User: The target is a PTS EIIB type-2 domain-containing protein from Bacillota.

Target sequence: MAEEKIVVVVCGAGFATSTAGENEVKKVAKELGIKVKLNKRRATELKTVLSTMQPDMYLLMTPVTTELNAPKVNGVPFISGIGKEEAMEEMRQILKG

Starting nanobody: QVQLVESGGGLVQPGGSLRLSCAASGFTFDDDLDTWVRQAPGKGPEWIAVIFGDGTIWRTDSTKGRFTISRDNAKNTLYLQMTSLKPEDTALYYCAKTNLADPSKRYRGPGTQVTVSS

A model of the two together, with the target as the first chain:
């Protein structure tokens, strides 16, 4: 069953960090042998995302207080370089399911 | 040369409070991510809280609002106010600075030990 997972990468005002997050999602997808459709959205677009999409996972590259309709992963480790292995494992667990 | 030095650690009883400081010196970057990190014995590093160049704050869920990051730009100093300390908060605490425009430019301090014990 080769299903495509939908991942929304939530970015702040600057987009410099979103590429780091997307690359890590792609690495997990390759490791798990799954297909992923990446959607980059700004935090200000989340109302629209919640009303039009049902993602499999959110990757947060900026703080979000909005209640989300799918599991979320904090992307700070992909910016700071600290705790990356734990964040990668969290993504693996979510995307397996 | 950018240098980060932490202070304020020590031995504290459960339920106690500490305020950690991180003094930065040398050149600073305009668009930095400032981070408090802890590392307990035998465990990997865990980020606690970050503050972005625009002042936006993001705290880890594991401390559940007990720890508050702040920054005094005039003094080039980062703070971590810790309250309701628990034995599981025992760790080496250090600050880190990452350039958001070039994340390969990362700096950290040597850390200050926090020990929560009866």
């Amino acid at each position: 069953m080769a299903e495509e997972k939908i991942v929304v990468v939530v970015c702040g005002a600057g987009f410099a960090t979103s590429t780091a997050g997307e690359n890590e999602v792609k690495k997990v997808a390759k490791e798990l042998g799954i297909k992923v459709k990446l959607n980059k959205r700004r935090a200000t677009e989340l109302k629209t995302v919640l009303s039009t999409m049902q993602p499999d996972m959110y990757l947060l590259m900026t703080p979000v207080t909005t209640e989300l309709n799918a599991p979320k992963v904090n992307g700070v480790p992909f910016i700071s370089g600290i705790g990356k292995e734990e964040a990668m494992e969290e993504m693996r667990q979510i995307l397996k399911g | 040369q950018v240098q980060l030095v932490e202070s304020g650690g020590g031995l504290v009883q459960p339920g106690g409070s500490l305020r950690l400081s991180c003094a930065a010196s040398g050149f600073t970057f305009d668009d930095d991510l400032d981070t408090w990190v802890r590392q307990a014995p035998g465990k990997g590093p865990e980020w606690i809280a970050v503050i972005f160049g625009d002042g936006t704050i993001w705290r880890t869920d594991s401390t559940k609002g007990r720890f508050t990051i702040s920054r005094d730009n005039a003094k080039n100093t980062l703070y971590l106010q810790m309250t309701s300390l628990k034995p599981e908060d025992t760790a080496l605490y250090y600050c880190a600075k990452t350039n958001l425009a070039d994340p390969s430019k990362r700096y950290r301090g040597p850390g200050t030990q926090v020990t929560v014990s009866s």

Advisor: All structures and binding effects described here are computed predictions, not laboratory measurements.

User: Numbering each chain sequentially, binder Trp58 in CDR2 rests against target Leu60, Met61, Thr62, Pro63, Asn74 and Val76. In CDR3, Asn99 has no steady contact, while Arg106 hydrogen-bonds to the backbone of target Ser80. Rate Trp58Met, Asn99Asp and Arg106Phe together: helps, hurts, or neutral?

Advisor: Predicted neutral, so the start remains the running best. Met58 keeps the old contacts except target Asn74, and Asp99 stays unengaged. Phe106 trades the hydrogen bond for packing against target Ile82, which binder Trp47 also reaches. Gains and losses may cancel.

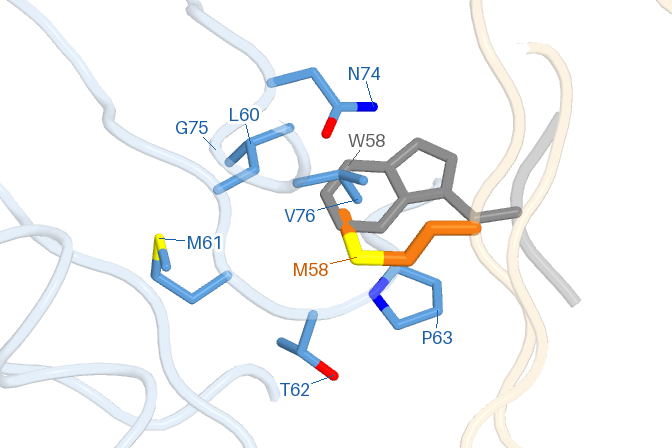
Trp58Met beside target Leu60 to Pro63 and Val76, with the old side chain gray, the new one orange and target residues blue. Dashes in these pictures mark polar contacts in a single prediction; a bond that most other predictions lack is treated as absent in the text.

User: Can you tell me whether Trp58Tyr, facing that same patch, improves or worsens binding?

Advisor: It worsens predicted binding. No reliable bound arrangement emerges, so contacts cannot explain it. Perhaps tyrosine's hydroxyl is poorly accommodated on this largely nonpolar surface.

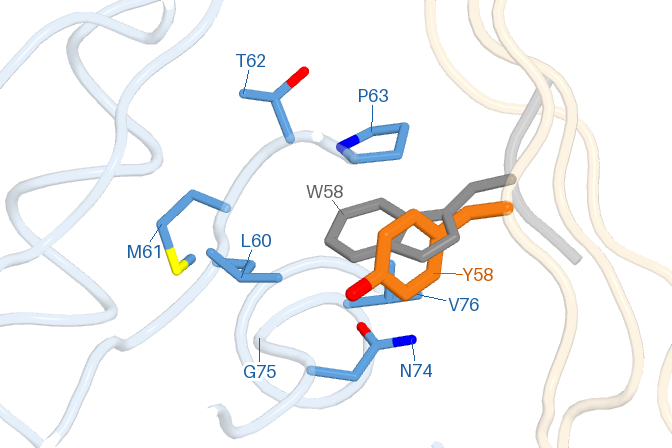
Trp58Tyr with target Leu60 to Pro63 and Asn74 to Val76.

User: Predict which way affinity shifts if Trp58Phe replaces the indole on that patch.

Advisor: Neither way; predicted affinity is about unchanged, and Trp58 stays. Phe58 retains every contact but target Asn74, suggesting that a flat, nonpolar ring does most of tryptophan's job.

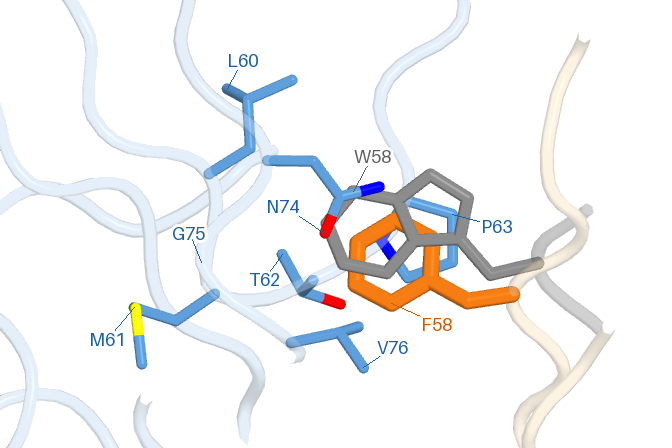
Trp58Phe beside target Leu60 to Pro63, Asn74 and Val76.

User: If we introduced Trp58Ile, where the ring meets target Pro63 and Val76, should we expect improvement?

Advisor: No, expect a decline. The mutant cannot be placed confidently on the target. A shorter, branched side chain probably cannot span the surface the ring covers.

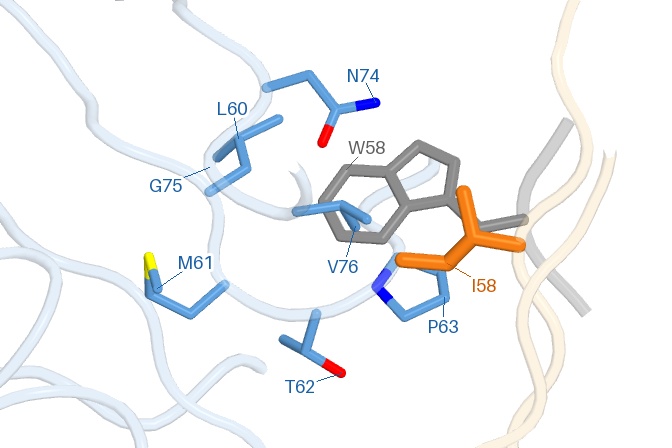
Trp58Ile near target Leu60, Pro63 and Val76.

User: Binder Phe52 in CDR2 only grazes target Pro63. Does Phe52Trp help, hurt, or come out neutral?

Advisor: It is predicted neutral and is not kept. Trp52 reaches target Met61, Thr62, Pro63 and Ile79, but binder Trp58 loses target Met61. The larger ring may partly redistribute packing rather than add to it.

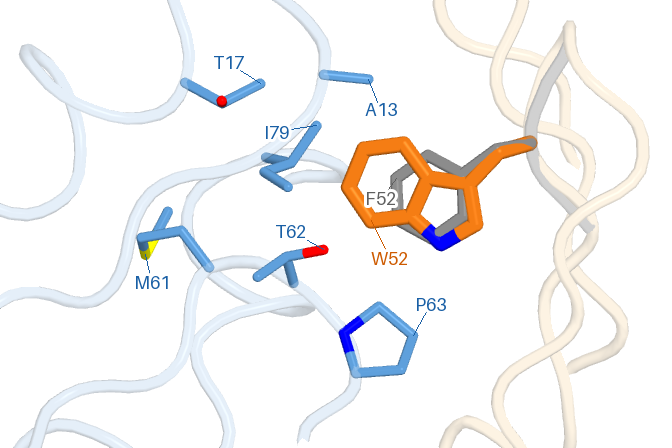
Phe52Trp with target Met61, Thr62, Pro63 and Ile79.

User: Back at the ring covering target Leu60 to Pro63, does Trp58Leu improve or worsen binding?

Advisor: It greatly worsens predicted binding and leaves the bound position uncertain. Leucine is hydrophobic too, so shape and reach seem to matter as well.

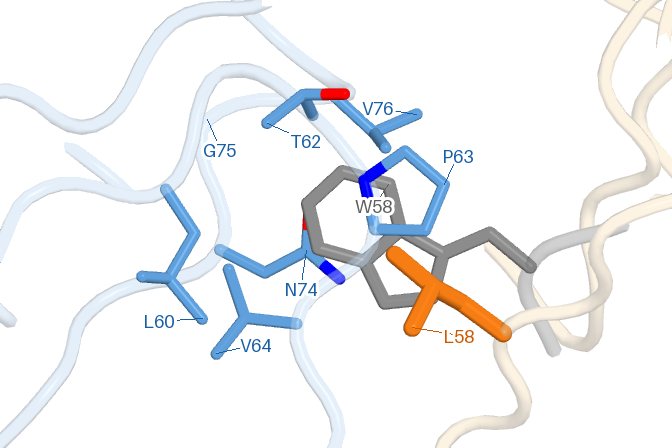
Trp58Leu near target Leu60, Thr62, Pro63 and Val76.

User: In which direction does Trp58Thr, at the same spot, move affinity?

Advisor: Downward, according to the prediction, with no dependable complex to inspect. Small, polar threonine probably leaves much of the patch uncovered.

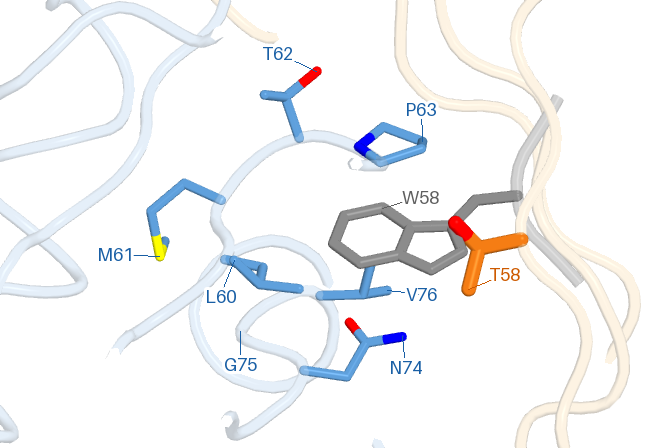
Trp58Thr beside target Leu60 to Pro63 and Val76.

User: Binder Leu33 in CDR1 touches target Ile79 and Ser80, Trp58 covers its patch, and Arg106 bonds to target Ser80. Should we expect Leu33Phe, Trp58Val and Arg106Ser to improve the binder?

Advisor: No, expect a steep decline. The mutant finds no convincing placement. Disturbing several contacting side chains may be too much, though no single change can be blamed.

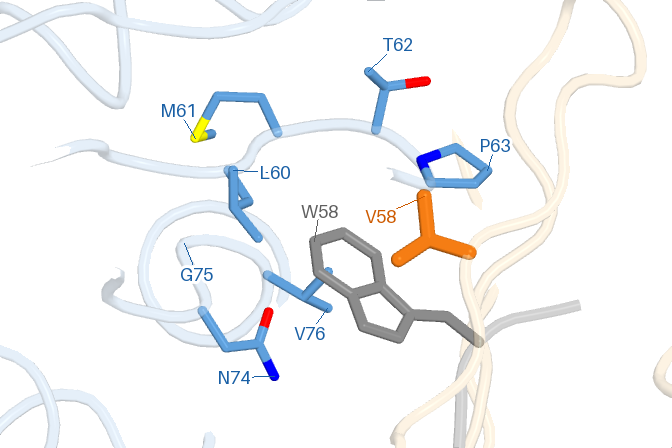
Trp58Val with target Leu60 to Pro63 and Asn74 to Val76.

User: Binder Pro103 in CDR3 just brushes target Ile79. How would you rate Pro103Val?

Advisor: It is predicted to help greatly, and this mutant becomes the running best. Val103 packs against target Ile79, as binder Thr98 now does, and binder Trp47 gains target Ile82. Valine plausibly offers isoleucine a better nonpolar partner, and removing proline's constraint may let the loop settle.

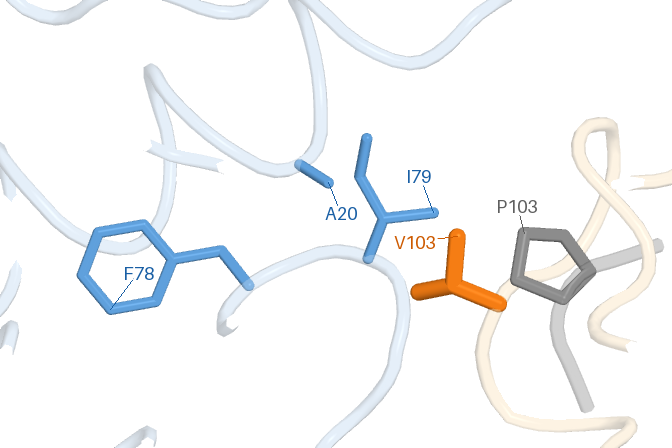
Pro103Val beside target Ala20, Phe78 and Ile79.

User: With Val103 carried forward, binder Asp32 in CDR1 and Gly53 in CDR2 lack steady contacts, and Trp58 holds its original patch. Do Asp32Ser, Gly53Ser and Trp58Met improve or worsen binding?

Advisor: They worsen modelled binding. Neither serine engages, and Met58 loses target Leu60, Met61 and Asn74. Reduced coverage is a likely cause, although the serines could affect their loops.

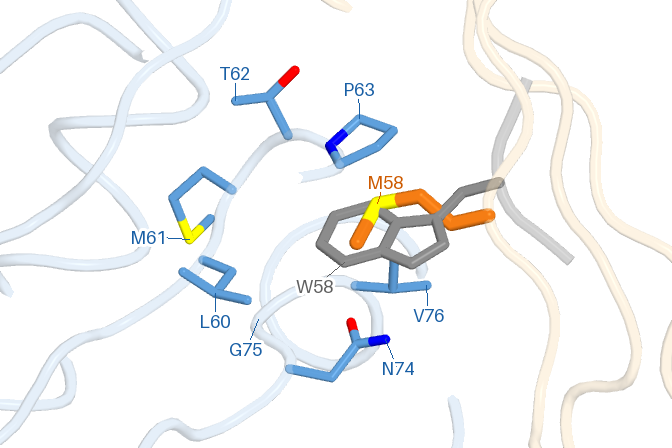
Trp58Met near target Thr62, Pro63 and Val76.

User: Binder Thr56 in CDR2 shares target Pro63 with Trp58, while Val103 meets target Ile79. Predict how Thr56Ser, Trp58Met and Val103Gly shift affinity.

Advisor: Sharply downward, by prediction. Ser56 keeps its contact and Met58 loses only target Met61, but Gly103 lets go of the target and binder Trp47 leaves target Ile82. Undoing valine's packing probably contributes, though this mutant does not isolate it.

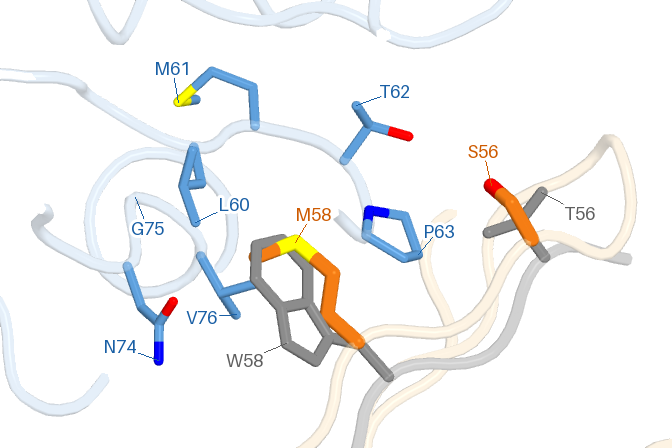
Trp58Met and Thr56Ser with target Leu60 to Pro63 and Asn74 to Val76.

User: Binder Ser104 in CDR3 has no lasting target contact. Would Ser104Gly improve the design?

Advisor: No, a decline is expected. Gly104 makes no steady contact either, so contacts do not explain it. Extra flexibility may be costly with the surrounding sequence as it stands.

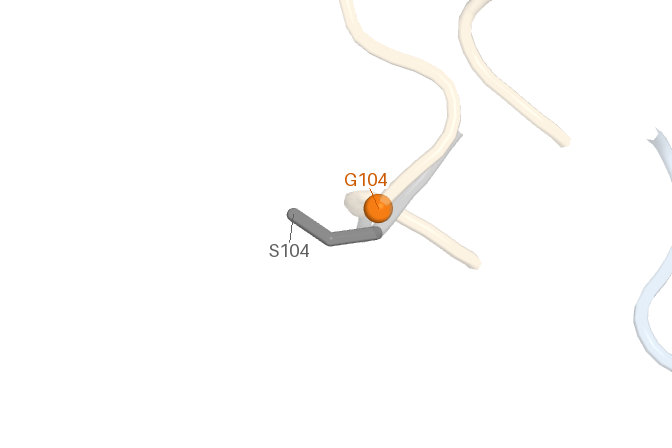
Ser104Gly, with no target residue close enough to draw.

User: Rate Trp58Met alone, replacing the ring that spans target Leu60 to Pro63, Asn74 and Val76.

Advisor: It hurts predicted binding. Met58 retains only target Thr62, Pro63 and Val76. Its long, flexible chain seems able to preserve the bound arrangement while covering less than tryptophan.

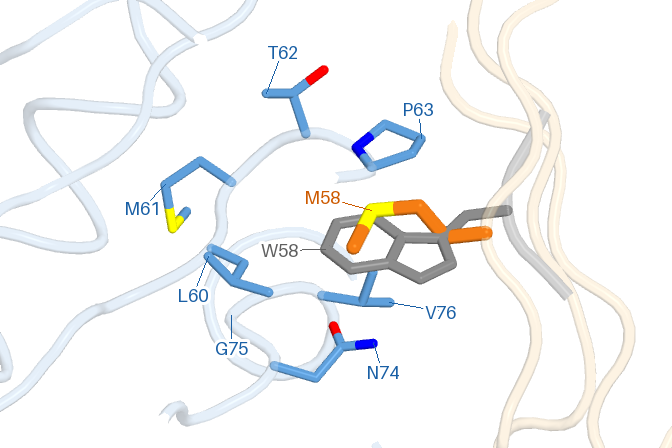
Trp58Met beside target Leu60 to Pro63, Asn74 and Val76.

User: In the running best, binder Arg106 hydrogen-bonds to the backbone of target Ile79 and Ser80 and leans on Ser80. Is binding better or worse with Arg106Tyr?

Advisor: Far worse in the prediction, with no trustworthy placement. Tyrosine cannot reproduce arginine's array of hydrogen-bond donors, and presumably nothing in this mutant compensates.

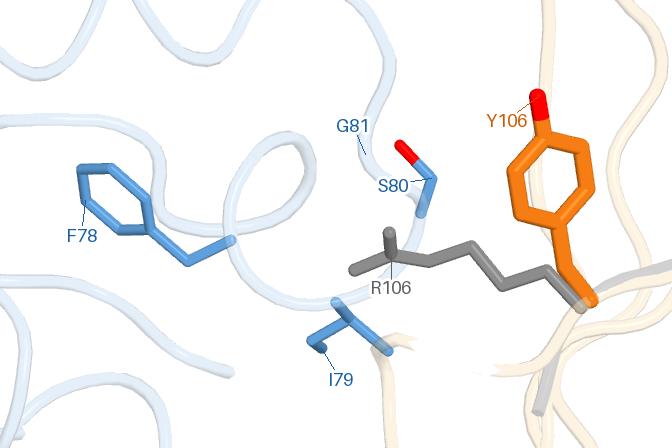
Arg106Tyr laid onto the earlier design's pose, beside target Phe78 to Gly81.

User: Binder Asp31 in CDR1 has no steady partner on the target. Which way does Asp31Pro move affinity?

Advisor: Neither way; expected affinity is similar, and the change is not kept. Pro31 also stays unengaged, suggesting that the loop tolerates its rigidity.

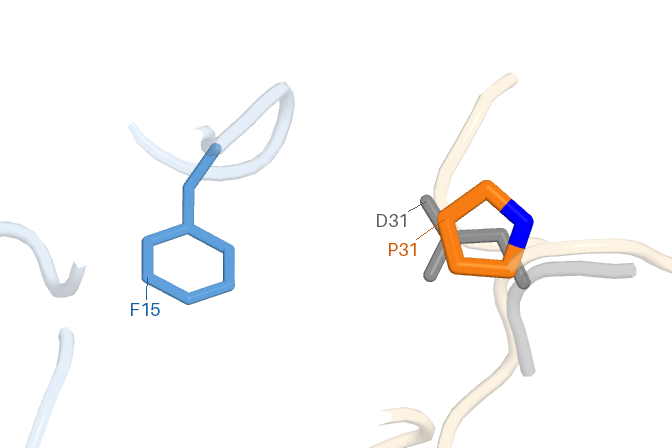
Asp31Pro with target Phe15.

User: Binder Phe52 now lies against target Ile79. If we introduced Phe52Ile, should we expect improvement?

Advisor: No, expect a large decline. Ile52 loses that contact and only skims target Met61 and Pro63, while binder Trp47 exchanges target Ile82 for Pro77. Reaching target Ile79 from here appears to need an aromatic side chain's length.

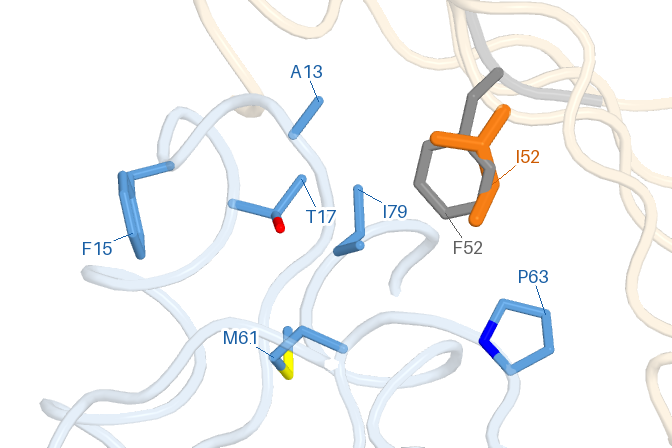
Phe52Ile near target Met61, Pro63 and Ile79.

User: Binder Asp31 is unengaged, while Phe52 and Val103 both touch target Ile79. Rate Asp31Asn, Phe52Ile and Val103Ile together.

Advisor: They are predicted to hurt. Asn31 has no steady contact, Ile52 rests on target Pro63, and Ile103 only grazes target Ala16, Thr17, Ala20, Phe78 and Ile79. Binder Trp47 again swaps target Ile82 for Pro77. Scattered light touches probably cannot replace snug packing around target Ile79.

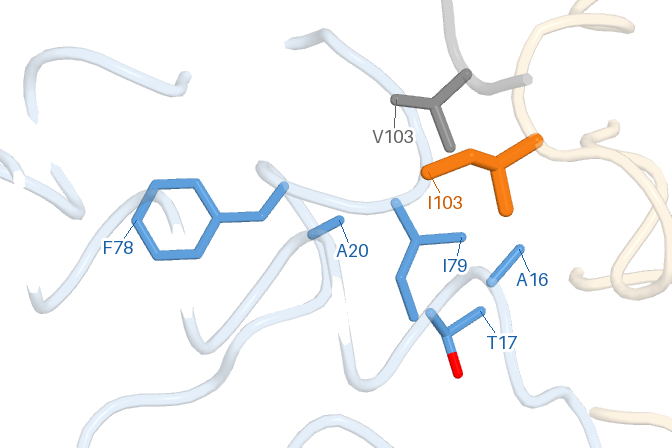
Val103Ile with target Ala16, Thr17, Ala20, Phe78 and Ile79.

User: Binder Asp32 and Ser104 lack steady contacts, and Arg106 bonds to the backbone of target Ile79 and Ser80. Do Asp32Pro, Ser104Gly and Arg106Tyr improve or worsen binding?

Advisor: They improve predicted binding, giving a new running best. Pro32 stays unengaged, Gly104 forms a backbone-to-backbone hydrogen bond with target Ile79, and Tyr106 lies against target Gly81 and Ile82. Binder Asp61 gains a salt bridge to target Lys72, and binder Leu33 picks up target Ser80. Binder Trp47 shifts from target Ile82 to Pro77, and binder Thr98 leaves target Ile79.

Ser104Gly and Arg106Tyr are each predicted to hurt alone. Together, glycine may let the backbone replace arginine's hydrogen bonding, freeing tyrosine to pack. The contribution of Pro32 cannot be separated out.

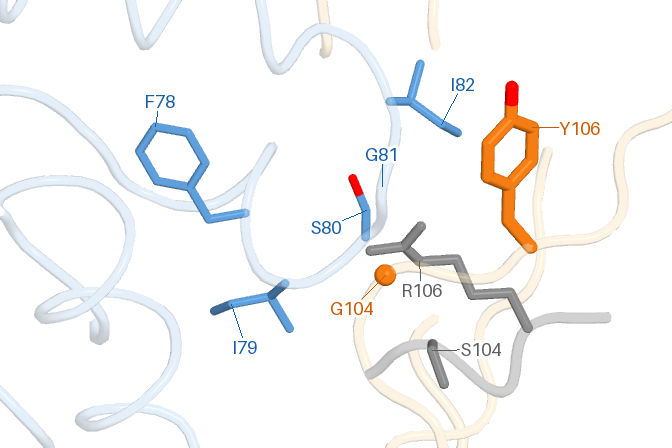
Arg106Tyr and Ser104Gly beside target Phe78 to Ile82.

User: Which design is best overall, and what does this target want?

Advisor: The best carries Asp32Pro, Pro103Val, Ser104Gly and Arg106Tyr. It is predicted to bind far better than the start, with a confidently modelled interface.

Final nanobody: QVQLVESGGGLVQPGGSLRLSCAASGFTFDDPLDTWVRQAPGKGPEWIAVIFGDGTIWRTDSTKGRFTISRDNAKNTLYLQMTSLKPEDTALYYCAKTNLADVGKYYRGPGTQVTVSS

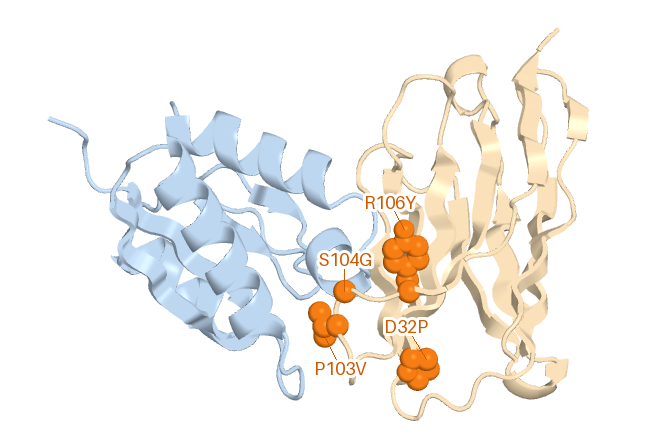
The whole final complex, with the target pale blue, the binder pale orange and side chains that differ from the start as orange spheres.

The predictions favor a broad, nonpolar ring at binder position 58, over target Leu60 to Pro63 and Val76. Tryptophan or phenylalanine serves, whereas tyrosine, methionine, leucine, isoleucine and threonine fall short. Around target Ile79, they favor an aromatic residue at binder position 52 and valine at 103. Binder Leu33, Val50 and Thr56 add packing, as do framework Val37 and Pro45 against target Ile82 and framework Trp47 against target Asn74, Val76 and Pro77. Binder Asp61 pairs with target Lys72, though its importance is untested.

They also favor hydrogen bonds to the target backbone at Ile79 and Ser80. These come from binder Arg106 or, in the best design, from binder Gly104 and Thr98, with Tyr106 packing alongside. Avoid giving up the rings at binder positions 52 and 58, loosening the packing around target Ile79, or introducing Ser104Gly or Arg106Tyr alone.